Biochemist: The target is a DUF4158 domain-containing protein from an unclassified Dyadobacter, possibly just one domain of it: MPRKNYLNSEARQKFDYPPVLTPEQKLIFLNTPQWATEYVKTLQTPSNKVGFLLQVGYFRIVSRFFVSSRFHQNDVDFVSERISLDVNAVQMNEYEGRTTLRHREDILGYFG

The starting design is a 71-residue minibinder: QEEGRSEEEKKKIAAAKRELEEIKKELEKQKSPRAKDLAEQIKAVMASNSYSLLAEALKFLKKKVAEMKAQ

In silico complex, binder last:
């Protein structure tokens, strides 16, 4: 049995999806960092605010970005509640395309 | 009796916070954006009295600091 095929499927899962976070890890990583506070205020929609913070959070852990359709819903809900947004006003299908790419570039620019 | 357990938990929490504070001080000297972000994470965690949270943060931060020194 080819070990490469077995690991490729598992590797795609690990590479393509954000890490699954413990409650402690959510508290540590899925907050609004002080350096991003003003940036988040400039974002116009709840979904962009939450999406940006998830990009930051996941990048802090594994130094990679993920497509918004792969974000774990429980993380979306956690961030929404943490910044006092109605979870029903936050929809990750509204956070995609050029906006997500701009956010990734800005996060990379901050960390250099 | 319960005070004894609370006393032991308080000691573990205090020790974890002392370790986190020392890491924070070292990070603040570095001035890099990554070090500044890690120091902010410590600041947020220091408000907690949950040993599990403090221990998880300490584990992650020791790993990240070691990775930064290897660069």
């Amino acid at each position: 049995m080819p070990r490469k095929n077995y690991l490729n499927s598992e590797a795609r899962q690990k590479f393509d999806y954000p890490p699954v976070l413990t409650p402690e890890q959510k508290l540590i990583f899925l907050n609004t960092p002080q350096w991003a506070t003003e940036y988040v205020k400039t974002l116009q929609t709840p979904s962009n605010k939450v999406g940006f913070l998830l990009q930051v959070g996941y990048f802090r852990i594994v130094s990679r970005f993920f497509v918004s359709s792969r974000f774990h819903q429980n993380d979306v809900d956690f961030v929404s509640e943490r910044i006092s947004l109605d979870v029903n006003a936050v929809q990750m299908n509204e956070y995609e395309g050029r906006t997500t790419l701009r956010h990734r570039e800005d996060i990379l620019g901050y960390f250099g | 009796q319960e005070e004894g357990r609370s006393e032991e938990e308080k000691k573990k929490i205090a020790a974890a916070k002392r370790e986190l504070e020392e890491i924070k001080k070292e990070l603040e000297k570095q001035k890099s954006p990554r070090a500044k972000d890690l120091a902010e994470q410590i600041k947020a965690v220091m408000a907690s009295n949950s040993y599990s949270l403090l221990a998880e943060a300490l584990k992650f931060l020791k790993k990240k600091v070691a990775e930064m020194k290897a660069q």

How does it sit?

Structural biologist: The complexes are predicted and the effects on binding are judged from them, so nothing here is measured. On binder helix 2, Pro33 rests against target Tyr110, Asp37 engages target Trp35, Arg60 and Phe111, and Gln41 hydrogen-bonds to the backbone of target Ile28. On helix 3, Ser52, Leu53, Glu56, Ala57 and Phe60 cover target Glu24, Gln25, Leu27, Ile28 and Phe29.

Biochemist: What do the binder edits K36P and E56M do?

Structural biologist: The pair is predicted to bind much more weakly, with no reliable pose. Binder Lys36 has no steady contact, but proline may disrupt its helix, and methionine cannot replace Glu56's hydrogen bond to target Gln25. The starting design remains the baseline.

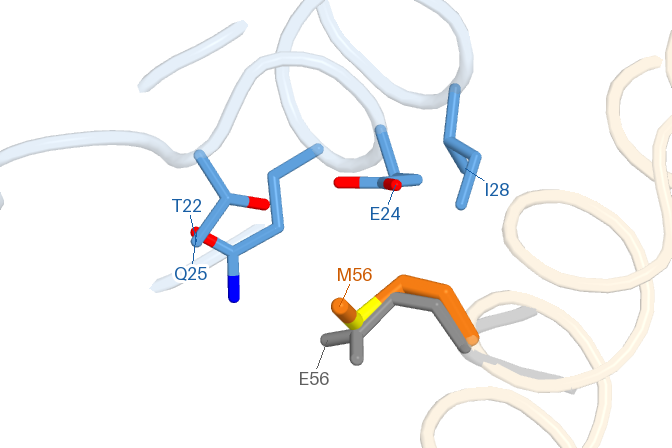
E56M overlaid on the earlier pose near target Glu24, Gln25 and Ile28, with the old side chain gray, the new orange and target residues blue. Throughout, dashed lines are the polar contacts of just the one model drawn; the text follows the consensus of the predictions, so the two can differ.

Biochemist: And A57E with K64I?

Structural biologist: That ranks lower and is dropped; its placement is uncertain. Binder Ala57 sits against target Ile28, where a larger, charged group may fit poorly. Lys64 only grazes the target, though its edit could also contribute.

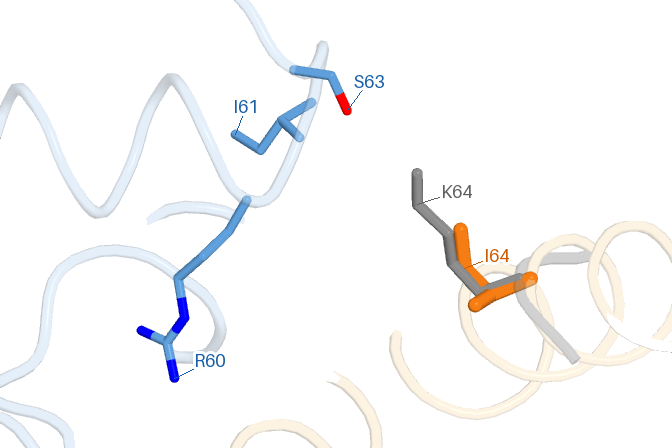
K64I overlaid on the earlier pose near target Arg60, Ile61 and Ser63.

Biochemist: What about P33N, L53I and F60W?

Structural biologist: Together they rank higher and become the baseline. Binder Asn33 keeps proline's contact with target Tyr110 and adds a backbone hydrogen bond, which proline cannot donate. Trp60 reaches target Ile61 as well as Phe29, while Ile53 keeps target Glu24 but loses Leu27 and Ile28. No edit can be credited alone.

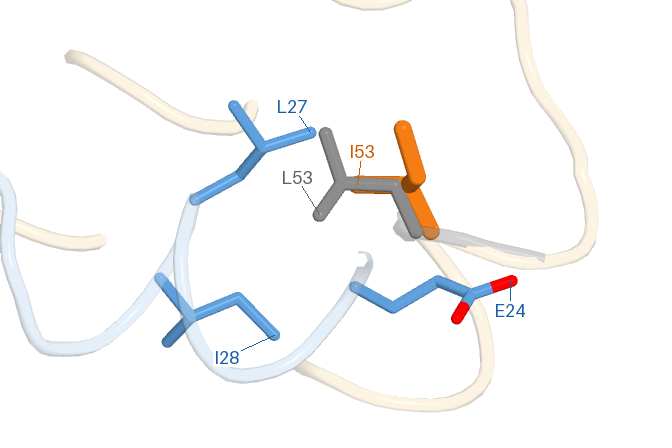
L53I beside target Glu24, Leu27 and Ile28.

Biochemist: Next, R34W and D37W?

Structural biologist: They are strongly disfavored by the calculation, so the baseline stands. Binder Arg34 and Asp37 both lie against target Phe111, and Asp37 forms a salt bridge with target Arg60. Tryptophans remove that charge pairing and may crowd the site; no trustworthy pose emerges.

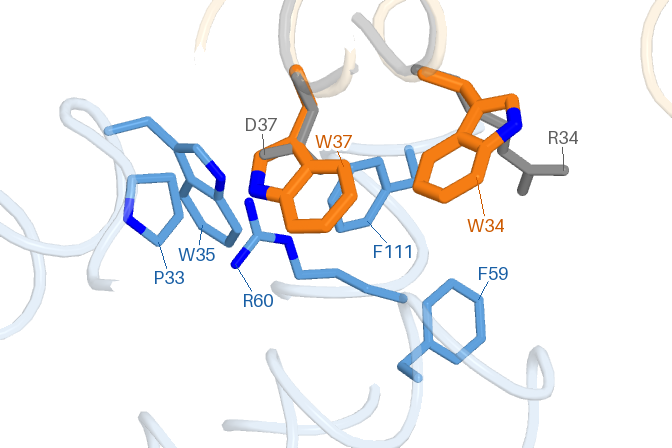
D37W and R34W overlaid on the earlier pose near target Trp35, Arg60 and Phe111.

Biochemist: How about N33Q, D37E and Q41F?

Structural biologist: This is a far poorer predicted binder, without a dependable pose, and is discarded. Lengthening binder Asn33 and Asp37 may misalign their polar links to target Tyr110 and Arg60. Phenylalanine also lacks the amide with which Gln41 bonds to target Ile28.

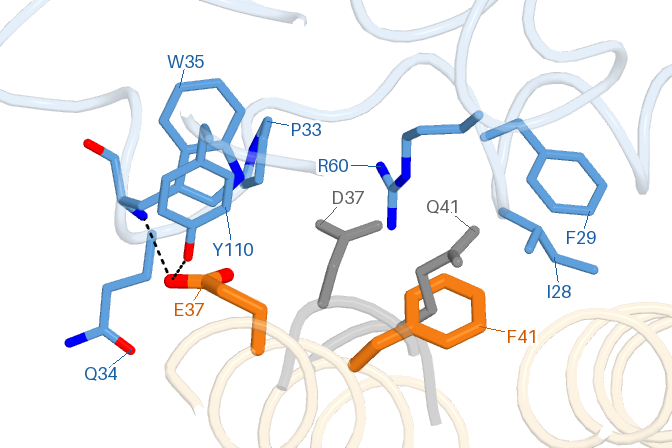
D37E and Q41F among target Ile28, Phe29, Trp35 and Arg60.

Biochemist: What does the reversal W60F do?

Structural biologist: It is predicted to bind more tightly and is carried forward. Binder Phe60 touches target Phe29 and Ile61 just as tryptophan does, while Asp37 regains its hydrogen bond to target Trp35 and Ile53 meets target Ile28 again. The smaller ring may let both helices settle better.

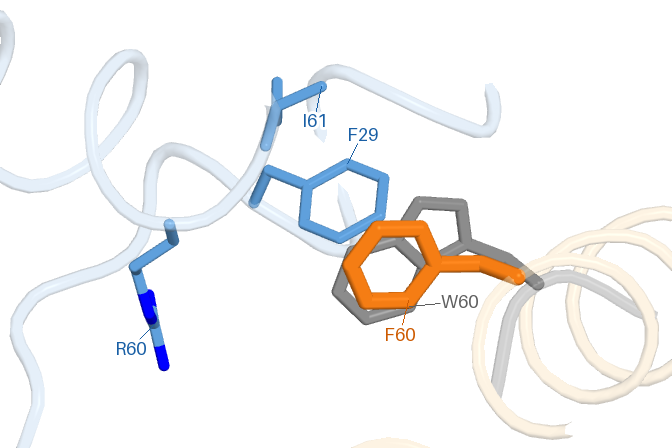
W60F beside target Phe29, Arg60 and Ile61.

Biochemist: And S52K?

Structural biologist: It ranks about level and is not adopted. Binder Ser52's hydrogen bond to target Glu24 becomes a salt bridge, apparently an even trade between polar contacts.

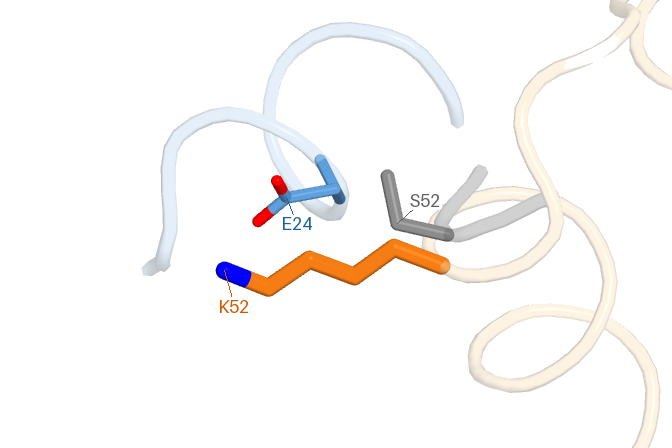
S52K beside target Glu24.

Biochemist: What happens with N33L and I53F?

Structural biologist: The variant ranks far lower, cannot be placed reliably and is set aside. Leucine cannot make binder Asn33's hydrogen bond to target Tyr110, and a ring may be too bulky where Ile53 meets target Glu24, Leu27 and Ile28.

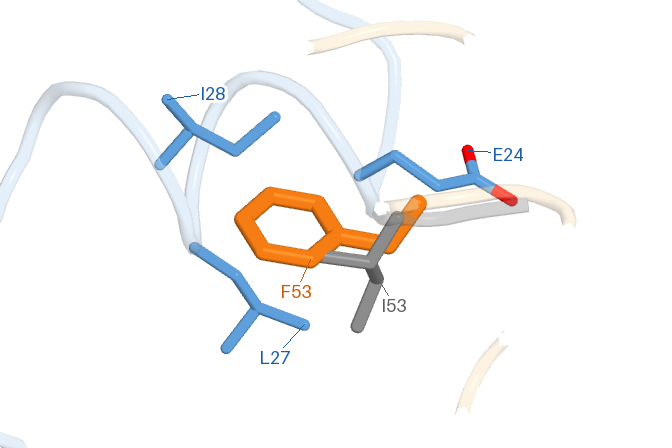
I53F overlaid on the earlier pose near target Glu24, Leu27 and Ile28.

Biochemist: And E40V alone?

Structural biologist: It is expected to be a much weaker binder, so Glu40 stays. That binder glutamate lies along target Pro33 and Gln34 and hydrogen-bonds to the latter's backbone; valine makes no steady contact. The bonds from binder Asp37 to target Trp35 and from Gln41 to target Ile28 also vanish, suggesting that Glu40 steadies this stretch of the interface.

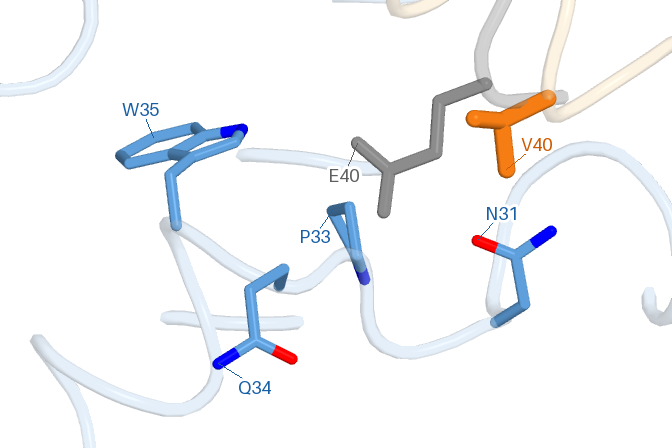
E40V near target Pro33, Gln34 and Trp35.

Biochemist: What about R34V with Q41M?

Structural biologist: This step is predicted to bind much more tightly and gives a new baseline. Binder Val34 keeps the contact with target Phe111 but gives up arginine's bond to the backbone of target Arg60. Met41 trades glutamine's backbone bond for nonpolar contact with target Ile28, still touching Phe29. Hydrophobic fit, or removing a positive charge beside target Arg60, may outweigh the lost bonds, but the edits are not separated.

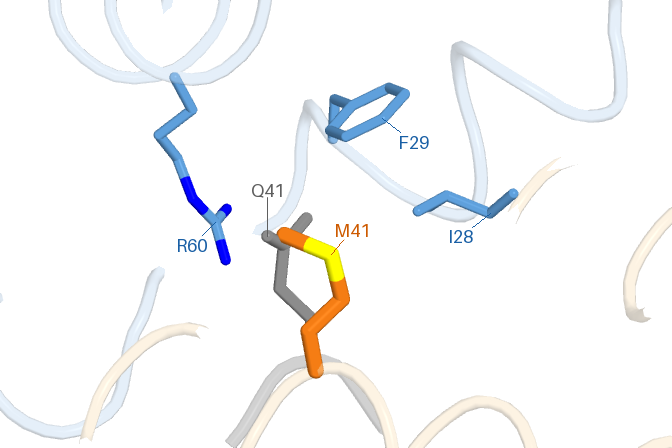
Q41M beside target Ile28, Phe29 and Arg60.

Biochemist: Then V34I and E56A?

Structural biologist: The ranking is essentially unchanged, as is the baseline. Binder Ile34 still meets target Phe111. Ala56 only brushes target Glu24 and Ile28 and loses the hydrogen bond to Gln25, which therefore seems dispensable.

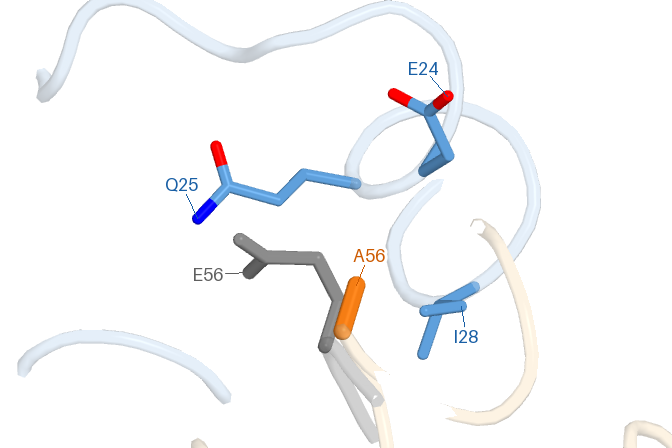
E56A near target Glu24, Gln25 and Ile28.

Biochemist: And N33L with E56A?

Structural biologist: That is a much poorer predicted binder and is not kept. Binder Leu33 touches target Tyr110 without the hydrogen bond, and Val34 loses target Phe111. Ala56 makes the same faint contacts as in the previous step, where it is tolerated, so losing Asn33 is the likelier cause.

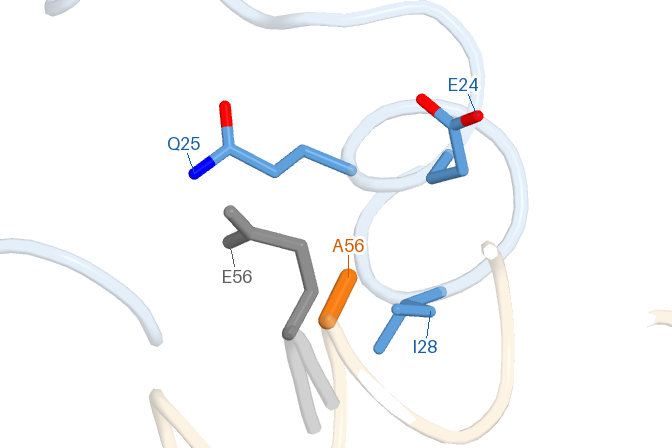
E56A beside target Glu24, Gln25 and Ile28.

Biochemist: How do N33L, D37T and I53E fare?

Structural biologist: They rank far lower, with no credible pose, and are dropped. Binder Asn33's bond to target Tyr110 and Asp37's salt bridge to target Arg60 are both forfeited. Glu53 would also put a negative charge by target Glu24 and the nonpolar Leu27 and Ile28.

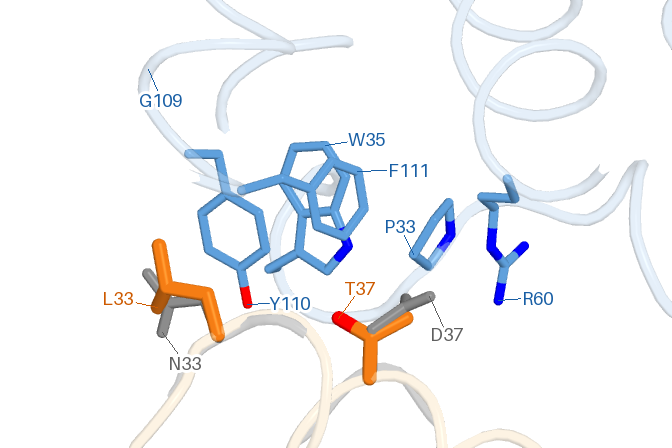
D37T and N33L overlaid on the earlier pose near target Trp35, Arg60, Tyr110 and Phe111.

Biochemist: And E3A?

Structural biologist: The calculation is indifferent, and the baseline holds. This position on binder helix 1 has no lasting target contact with either side chain.

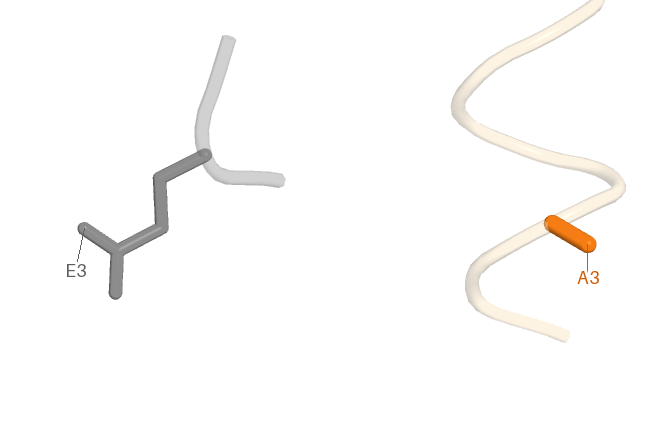
E3A with the old binder overlaid on the new pose and no target residue close enough to draw.

Biochemist: What of V45D and F60I?

Structural biologist: They are heavily disfavored by the calculation and left behind, with no reliable pose. Binder Val45 rests on target Ile28, a poor neighbor for aspartate's charge, and isoleucine may not replace Phe60's ring against target Phe29.

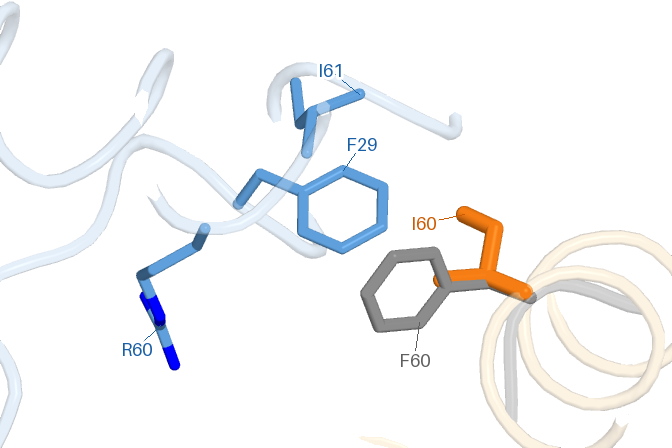
F60I overlaid on the earlier pose near target Phe29, Arg60 and Ile61.

Biochemist: And Q1S with E56I?

Structural biologist: It ranks about the same and is not carried forward. Binder residue 1 has no steady contact either way. Ile56 keeps only target Ile28, which binder Ala57 now touches too, but Ser52 loses target Glu24 and Asp37 loses its bond to target Trp35. The gains and losses may cancel.

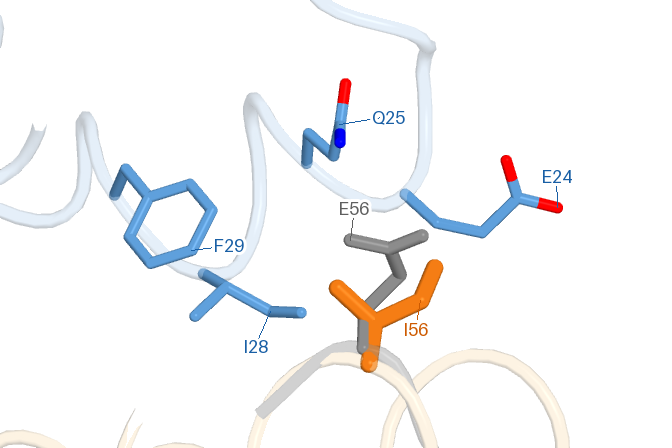
E56I near target Glu24, Gln25, Ile28 and Phe29.

Biochemist: How about N33W and F60I?

Structural biologist: That is expected to be a far weaker binder, again with uncertain placement, so the baseline stays. Tryptophan probably cannot reproduce binder Asn33's compact bond to target Tyr110, and Ile60 again removes the ring facing target Phe29.

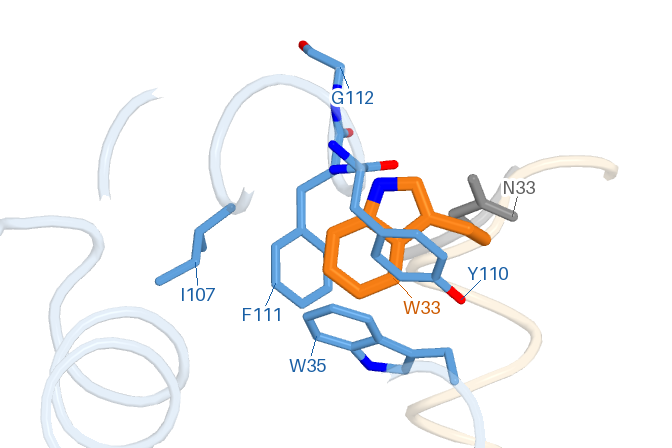
N33W overlaid on the earlier pose near target Trp35, Tyr110 and Phe111.

Biochemist: And N33Y with M41E?

Structural biologist: The pair is predicted to bind far more weakly, lacks a convincing pose and is discarded. Tyrosine may be too large for binder Asn33's place by target Tyr110, while glutamate brings charge to Met41's nonpolar partners, target Ile28 and Phe29.

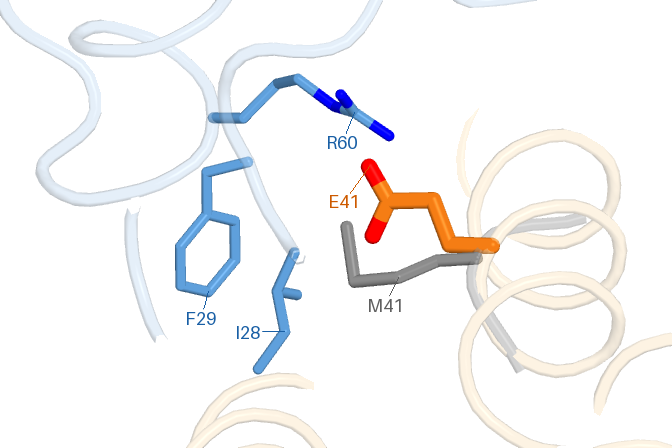
M41E overlaid on the earlier pose near target Ile28, Phe29 and Arg60.

Biochemist: What about A44N and E56T?

Structural biologist: This is a better predicted binder and becomes the baseline. Binder Asn44 just grazes target Asn31, where alanine has no steady contact. Thr56 keeps target Glu24 and Ile28 but loses Gln25. Removing a negative charge near target Glu24 might help, yet the alanine and isoleucine variants do that without gaining, so the contacts leave the result unexplained.

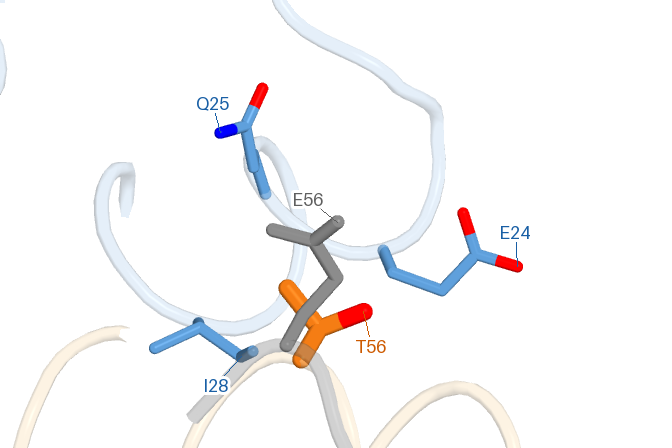
E56T beside target Glu24, Gln25 and Ile28.

Biochemist: Which design is best overall?

Structural biologist: That last one, carrying P33N, R34V, Q41M, A44N, L53I and E56T. It ranks far above the start, and its predicted interface is confident: QEEGRSEEEKKKIAAAKRELEEIKKELEKQKSNVAKDLAEMIKNVMASNSYSILATALKFLKKKVAEMKAQ

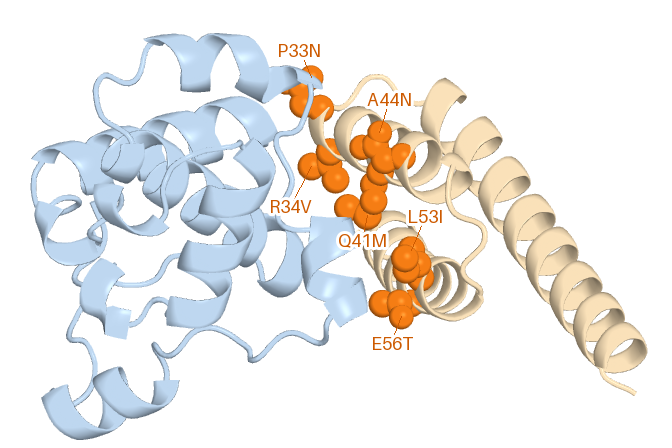
The whole final complex, with the target pale blue, the binder pale orange and side chains that differ from the start as orange spheres.

Biochemist: So what does this target want from a binder?

Structural biologist: On binder helix 2, the predictions favor precisely placed polar groups: Asn33 for the backbone of target Tyr110, Asp37 for target Arg60 and Trp35, and Glu40 for the backbone of target Gln34. Beside them they favor nonpolar side chains: valine or isoleucine at 34 against target Phe111, and methionine at 41 against target Ile28 and Phe29.

On helix 3, they favor Ile53 against target Leu27 and Ile28, and phenylalanine over tryptophan at 60 against target Phe29 and Ile61. Serine or lysine at 52 suits target Glu24, and 56 is permissive, with threonine in the best design.

They disfavor valine at binder position 40 and, on evidence from combined edits, replacing Asn33 or Asp37, proline in the middle of helix 2, and acidic residues facing the hydrophobic patch around target Ile28.